The target was a DUF3908 family protein from Priestia megaterium, or possibly one domain of it, and the binder was a nanobody addressing a patch of loops and helices on its surface.

The target's sequence: MAYTFGEFKEEVKNRNFFGRQKYVSIVEDIQKLYDESTIKFFYPKNLTNDKEKELYIFFQDGYLLIQVDGQPQNKYQHYYCKPVSKTLVTSEYGVEELKVEFNNSQTLIFNDLADSNSEWRAEYTDYIKELYKII

The starting nanobody, numbered sequentially along its chain: QVQLQESGGGLVQAGGSLRLSCAASGSFSGFPILGWYRQAPGKEREQVAGIFRDGYTDYADSVKGRFTISRDNDTVYLQMNSLKPEDTAVYYCAAFQGTSLIRAYKDVYWGQGTQVTVSS

A model of the two together, with the target as the first chain:
């Protein structure tokens, strides 16, 4: 099962979680600004690599992108859009990549290795599979 | 059972350097995550740095650029440069045996700690 926003919220409370201080204010902001029951899917890019952290939260009306870089400011962008196509790339090892095109000309790409690392890519394979089912 | 033994702590002048090391031994090896934490008197234990088995590292903002974490299998090191009095704390190493990303930080072993004191 994919790592839900509720599970992420609980892990942010774990004082052993590396980098938790980056996410505490984000979890609090989401709780203040959004009804958690309306969250359809949570996809965290780059928690386990050196790339810019990007948190995707999907709702009925589109998605929220949160850009996290350990700086004093975080950027929250809510896109109001509908998917118009989705493309899944698979291999003998399972789901590797999902491309979603939206009616607002946005394109999102989710990749098991690129969004994680060699240690956790198998879990990201599961994230991508579950996202494909609901989007 | 896993034991962690820290070494390398001590007293140092501000601006100086120390290198901490910690070896994990026992019934488990190949820890997905190793890390360093610290606790100053009257404060809660806080994250300093972490390193994944594949080499990915993360640092507290207060030490970024001054401290470098590294590992050799289940031995973890912390090179501490440009030390400041606010770095004074007991430093603990940690080894995380988590089997998935969701549980990565749940199953942890702690060292006994080593004192680092930075005088002005």
């Amino acid at each position: 099962m994919a790592y839900t926003f509720g599970e992420f919220k609980e892990e942010v409370k774990n004082r052993n979680f590396f980098g938790r201080q980056k996410y505490v204010s984000i979890v609090e902001d989401i709780q203040k600004l959004y009804d958690e029951s309306t969250i359809k899917f949570f996809y965290p890019k780059n928690l386990t690599n050196d790339k810019e952290k990007e948190l995707y939260i999907f709702f009925q009306d589109g998605y929220l992108l949160i850009q996290v870089d350990g700086q004093p400011q975080n950027k929250y962008q809510h896109y109001y859009c509908k998917p118009v196509s989705k493309t899944l790339v698979t291999s003998e090892y399972g789901v590797e990549e999902l491309k979603v095109e939206f009616n607002n000309s946005q394109t999102l790409i989710f990749n098991d290795l690129a969004d994680s690392n060699s240690e956790w890519r198998a879990e990201y394979t599961d994230y991508i599979k579950e996202l494909y089912k609901i989007i | 059972q896993v034991q962690l033994q820290e070494s390398g702590g001590g007293l140092v002048q501000a601006g100086g350097s120390l290198r901490l090391s910690c070896a994990a031994s026992g019934s488990f090896s190949g820890f997905p995550i190793l890390g360093w934490y610290r606790q100053a008197p009257g404060k809660e234990r806080e994250q300093v740095a972490g390193i994944f088995r594949d080499g990915y590292t993360d640092y507290a903002d207060s030490v970024k650029g001054r401290f470098t974490i590294s590992r050799d299998n289940d031995t973890v090191y912390l090179q501490m440069n440009s030390l400041k009095p606010e770095d004074t704390a007991v430093y603990y190493c940690a080894a995380f045996q988590g089997t998935s990303l969701i549980r990565a930080y749940k199953d942890v072993y702690w060292g006994q700690g080593t004192q680092v004191t930075v005088s002005s």

The nanobody's framework met the target loop from Arg15 to Gly19, CDR2 lay against the target's Thr48 to Asp50, and CDR3 reached across its Tyr3, Phe17 and Trp120. Nothing here was measured: the structures were modelled, and every effect on binding was a computed judgment of the modelled interface. Each mutant was compared with its parent, the best design up to then.

We began with F52Y/Y105N. In CDR2, Phe52 rested on the target's Thr48 and Trp120, while Tyr105 in CDR3 covered its Asn16, Phe17 and Phe18. The pair was predicted to weaken binding, and was dropped. Tyr52 added Phe18, but Asn105 kept only Phe17, so losing the ring at 105 was the likelier cause.

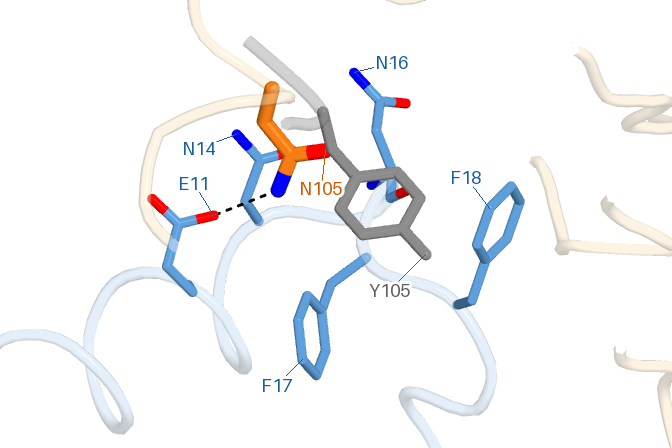
Y105N beside the target's Asn16, Phe17 and Phe18, with the old side chain gray, the new one orange and target residues blue. In every panel, a dashed line is a polar contact in that particular model; a bond that most other predictions lack is treated as absent in the text.

Next came P32S/F52N/T99I, one mutation in each CDR. Pro32 and Thr99 only grazed the target's Trp120, whereas Phe52 leaned on it. Binding was predicted to weaken sharply, and the mutant could not be placed reliably. Removing Phe52's ring may have mattered most, though the three mutations could not be separated.

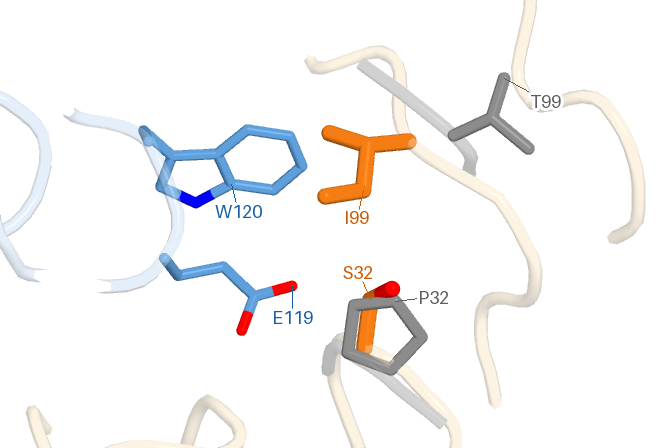
T99I and P32S near the target's Glu119 and Trp120.

R103T/Y105F changed CDR3's Arg103, which had no lasting contact, and Tyr105, over the target's Asn16 to Phe18. This mutant was predicted to strengthen binding and became the parent. Thr103 stayed unengaged, while Phe105 kept tyrosine's contacts and added a backbone hydrogen bond to Asn16. A plain ring plausibly suited the neighbouring phenylalanines, although removing the arginine could also have helped.

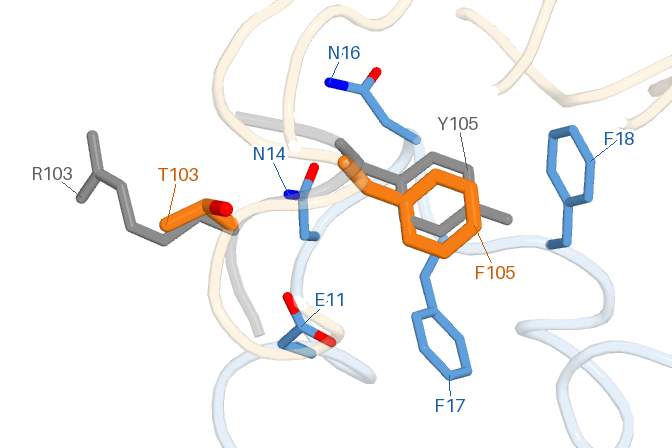
Y105F and R103T with the target's Glu11, Asn16, Phe17 and Phe18.

Y56H/L101W/F105I replaced that ring, along with CDR2's Tyr56, on the target's Thr48 to Asp50, and CDR3's Leu101, among its Tyr3, Trp120 and Tyr124. The prediction was for much weaker binding, with no trustworthy arrangement of the complex. Tryptophan may have been too bulky, but any of the three could have been responsible.

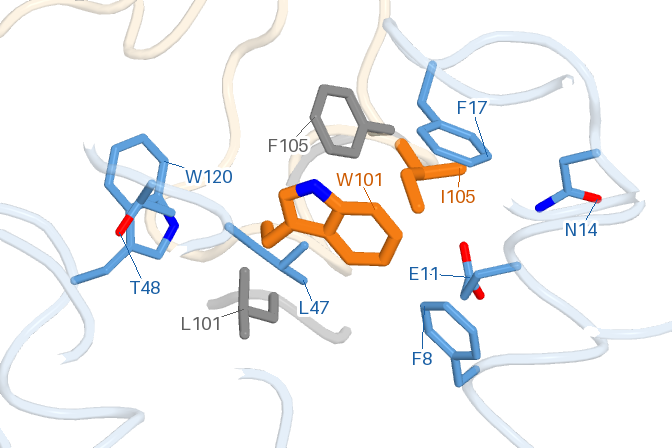
L101W and F105I near the target's Phe17, Thr48 and Trp120.

G98K/I102S/D107N lay entirely in CDR3. Gly98 brushed the target's Trp120, Ile102 touched its Tyr3 and Glu7, and Asp107 had no steady partner. Together they were predicted to strengthen binding, giving us a new parent. Lys98 formed a salt bridge with the target's Glu119, Ser102 kept isoleucine's partners, and Asn107 remained free. The new charge pair was the most evident explanation, though it was not tested alone.

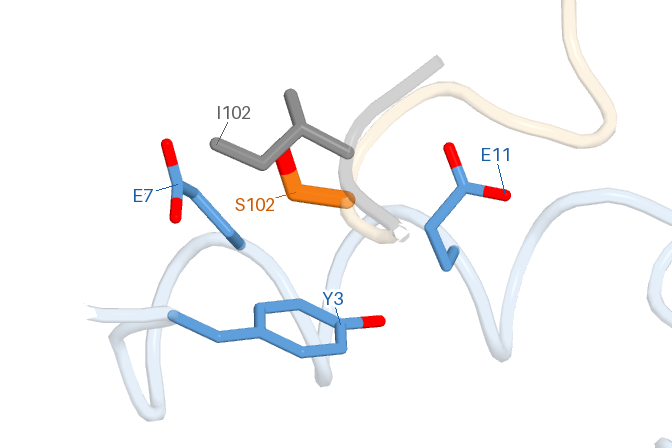
I102S beside the target's Tyr3, Glu7 and Glu11.

F96H altered the base of CDR3, where Phe96 pressed against the target's Asn16. By itself, it was predicted to weaken binding greatly. His96 hardly reached Asn16, and the framework's Tyr37 lost its packing there too. Apparently a smaller, more polar ring could not hold that loop as snugly.

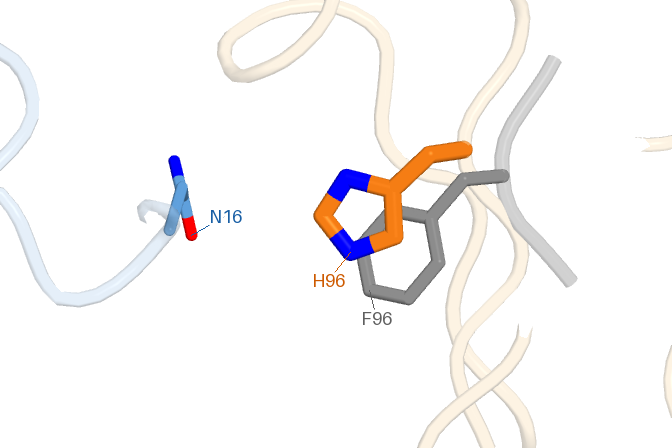
F96H next to the target's Asn16.

With A104V, we turned to a CDR3 alanine that just skimmed the target's Trp120. Binding was predicted to strengthen, and the valine was carried forward. Val104 now sat against Trp120, as did the nanobody's Lys98. The extra methyl groups probably filled spare room beside the indole ring.

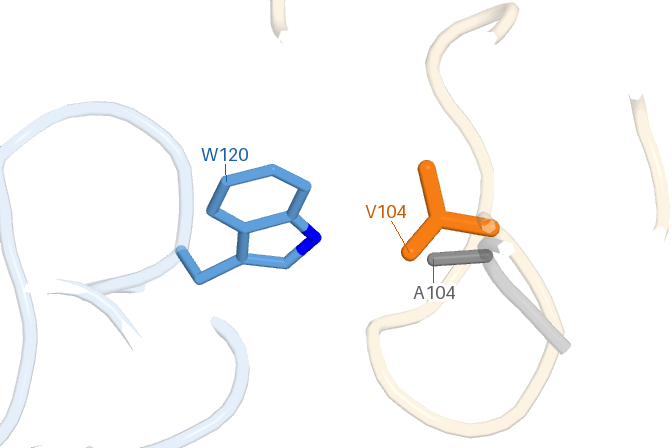
A104V next to the target's Trp120.

I33V/K106S involved Ile33 in CDR1, lying on the target's Trp120, and Lys106 in CDR3, salt-bridged to its Glu11. A large weakening of binding was predicted. Val33 kept Trp120 and gained Phe18, but Ser106 scarcely touched Glu11, and the framework's Tyr37 let go of the target's Asn16. That pointed toward the missing salt bridge.

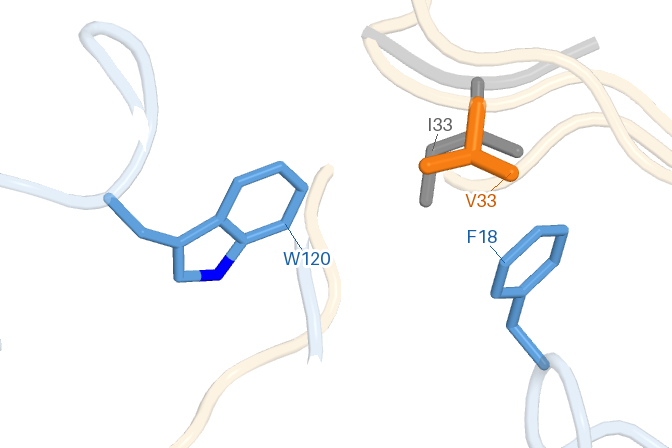
I33V with the target's Phe18 and Trp120.

In F52G/R53P, Phe52 had been touching the target's Phe18, Thr48 and Trp120, and its CDR2 neighbour Arg53 had paired with the target's Glu119. Predicted binding weakened severely, and no dependable complex emerged. The mutant removed both a ring and a charge, and glycine beside proline may also have reshaped the loop.

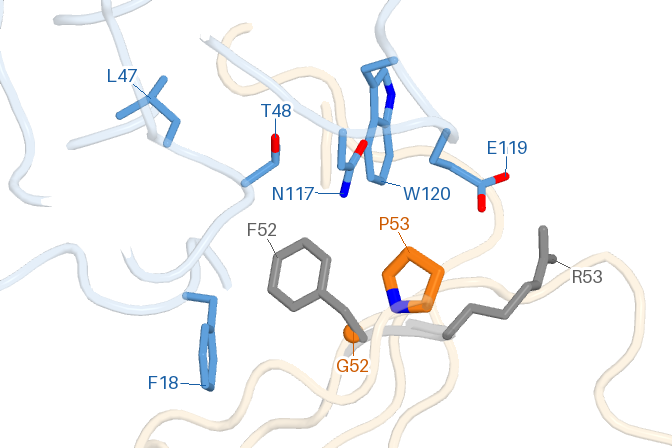
F52G and R53P, overlaid on the parent's pose, near the target's Phe18, Thr48, Glu119 and Trp120.

I33R/S100A revisited Ile33, on the target's Trp120, together with CDR3's Ser100, at the fringe of its Trp120 and Glu123. These were predicted to weaken binding substantially. The nanobody shifted, Arg33 met the target's Phe18 instead, and Ala100 had no stable contact. A long, charged side chain probably fitted this hydrophobic spot poorly.

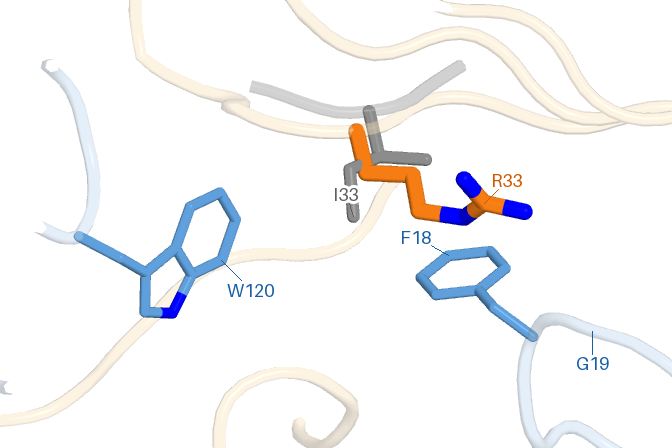
I33R with the target's Phe18, Gly19 and Trp120.

For D58S/F96V, the old residues were CDR2's Asp58, touching the target's Phe18 and salt-bridged to its Lys22, and Phe96, on its Asn16. Binding was expected to be far weaker. Ser58 kept only Phe18, and Val96 fell short of Asn16. Both losses could have counted, and the second echoed the histidine mutant.

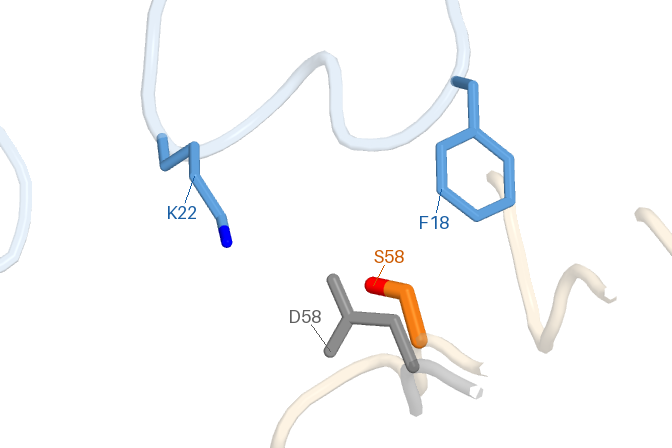
D58S beside the target's Phe18 and Lys22.

D54S/Y56K/T99S touched CDR2 and CDR3. Asp54 grazed the target's Asn117, Tyr56 lined its Thr48 to Asp50 and hydrogen-bonded to its Lys53, and Thr99's backbone bonded to its Trp120. The combination was predicted to weaken binding markedly, leaving the placement uncertain. One suspect was Lys56, which removed a ring and could have put positive charge near the target's Lys53.

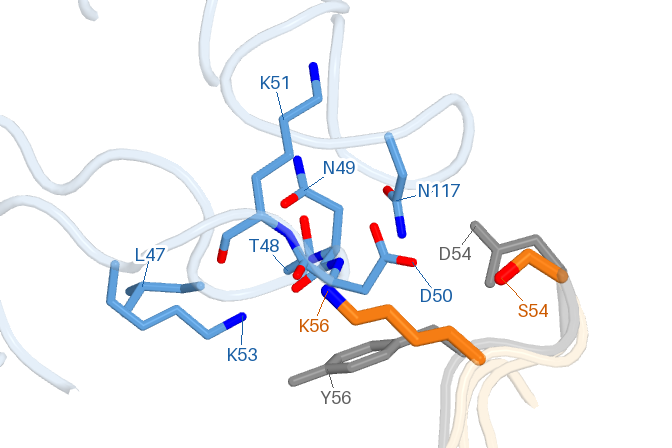
Y56K and D54S, overlaid on the parent's pose, near the target's Thr48, Asp50, Lys53 and Asn117.

L101D changed the leucine nestled among the target's Tyr3, Thr48, Trp120 and Tyr124, with its backbone bonded to Glu123. This one mutation was predicted to weaken binding drastically. Asp101 lost those partners and merely brushed the target's Met1. Burying a carboxylate in an aromatic pocket, near a glutamate, was presumably too costly.

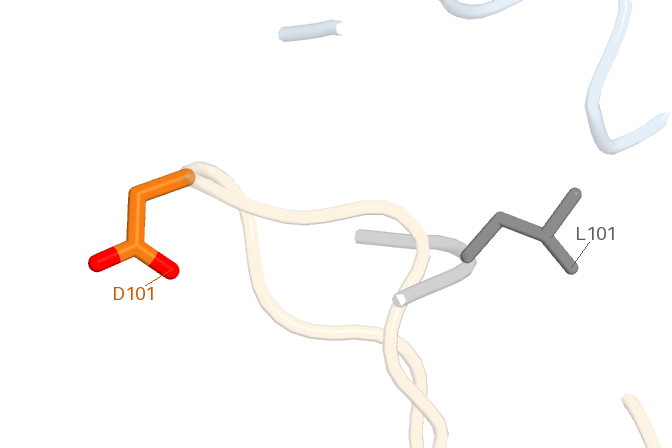
L101D, with the parent overlaid on the mutant's pose and no target residue near enough to draw.

Both residues changed in T103D/K106I faced the target's Glu11, Thr103 glancingly and Lys106 through its salt bridge. Binding was predicted to weaken a great deal, and the mutant found no convincing position. Trading a positive charge for a negative one near that glutamate was a likely reason.

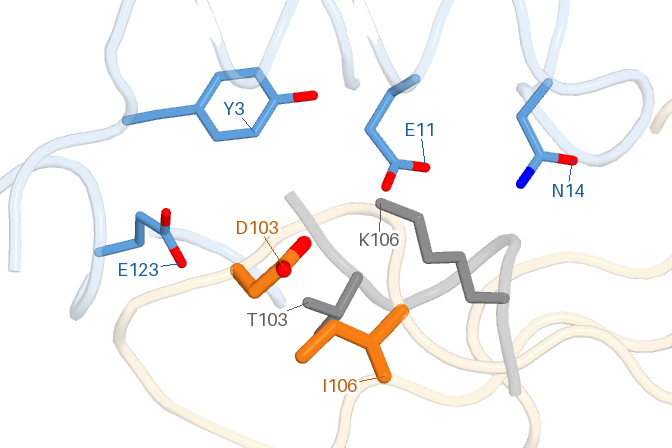
K106I and T103D near the target's Tyr3, Glu11 and Asn14.

K106F changed only the lysine paired with the target's Glu11. It was predicted to weaken binding strongly. The nanobody moved, Phe106 settled against the target's Phe17, Phe18 and Trp120, and the nanobody's Tyr37 and Phe96 lost their packing against Asn16. New hydrophobic contacts apparently could not repay the lost charge pair and the displacement.

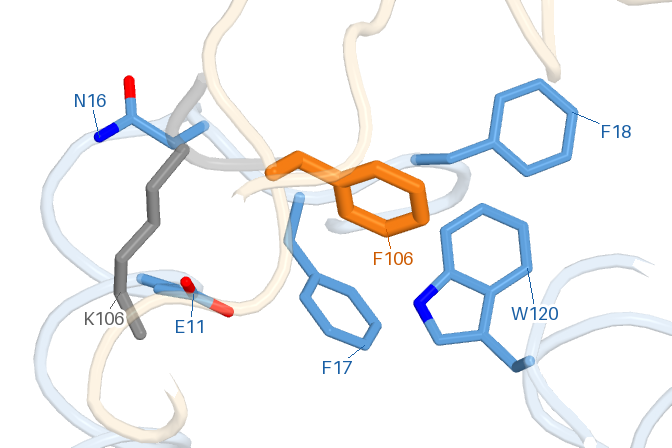
K106F, with the parent overlaid on the mutant's pose, among the target's Glu11, Phe17, Phe18 and Trp120.

D58R/K98N took on Asp58, paired with the target's Lys22, and Lys98, paired with its Glu119. Here the prediction was a steep weakening of binding. Arg58 still touched the target's Phe18 but sat near its like-charged Lys53, and Asn98 made no lasting contact. Lost salt bridges and added repulsion probably acted together.

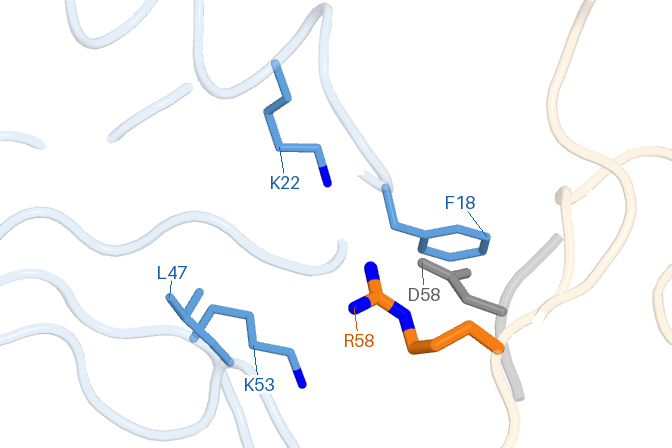
D58R with the target's Phe18, Lys22 and Lys53.

The best design overall was therefore the A104V mutant, carrying G98K/I102S/R103T/A104V/Y105F/D107N, all in CDR3. It was predicted to bind far more strongly than the start, with a confidently modelled interface.

Its sequence: QVQLQESGGGLVQAGGSLRLSCAASGSFSGFPILGWYRQAPGKEREQVAGIFRDGYTDYADSVKGRFTISRDNDTVYLQMNSLKPEDTAVYYCAAFQKTSLSTVFKNVYWGQGTQVTVSS

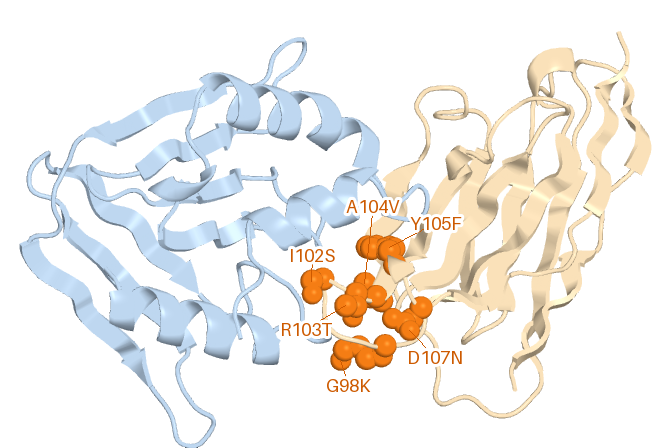
The final complex, with the target pale blue, the nanobody pale orange and the side chains that differ from the start as orange spheres.

So what did this target want? The predictions favored hydrophobic side chains around its Trp120, with leucine at nanobody position 101 and valine at 104, supported by Ile33 and Phe52. Against the target's Asn16 to Phe18, they favored phenylalanine at 96 and 105, beside the framework's Tyr37, Gln47 and Trp110. Around that core they favored matched charges: the nanobody's Lys106 with Glu11, its Lys98 and Arg53 with Glu119, and its Asp58 with Lys22, with Tyr56 lining the nearby loop. The single mutants at 96, 101, 104 and 106 gave the firmest evidence, and the rest was inferred from combinations and contacts. The predictions argued against shrinking the aromatic side chains, putting charge in the hydrophobic core, and giving up a salt bridge, even for extra packing.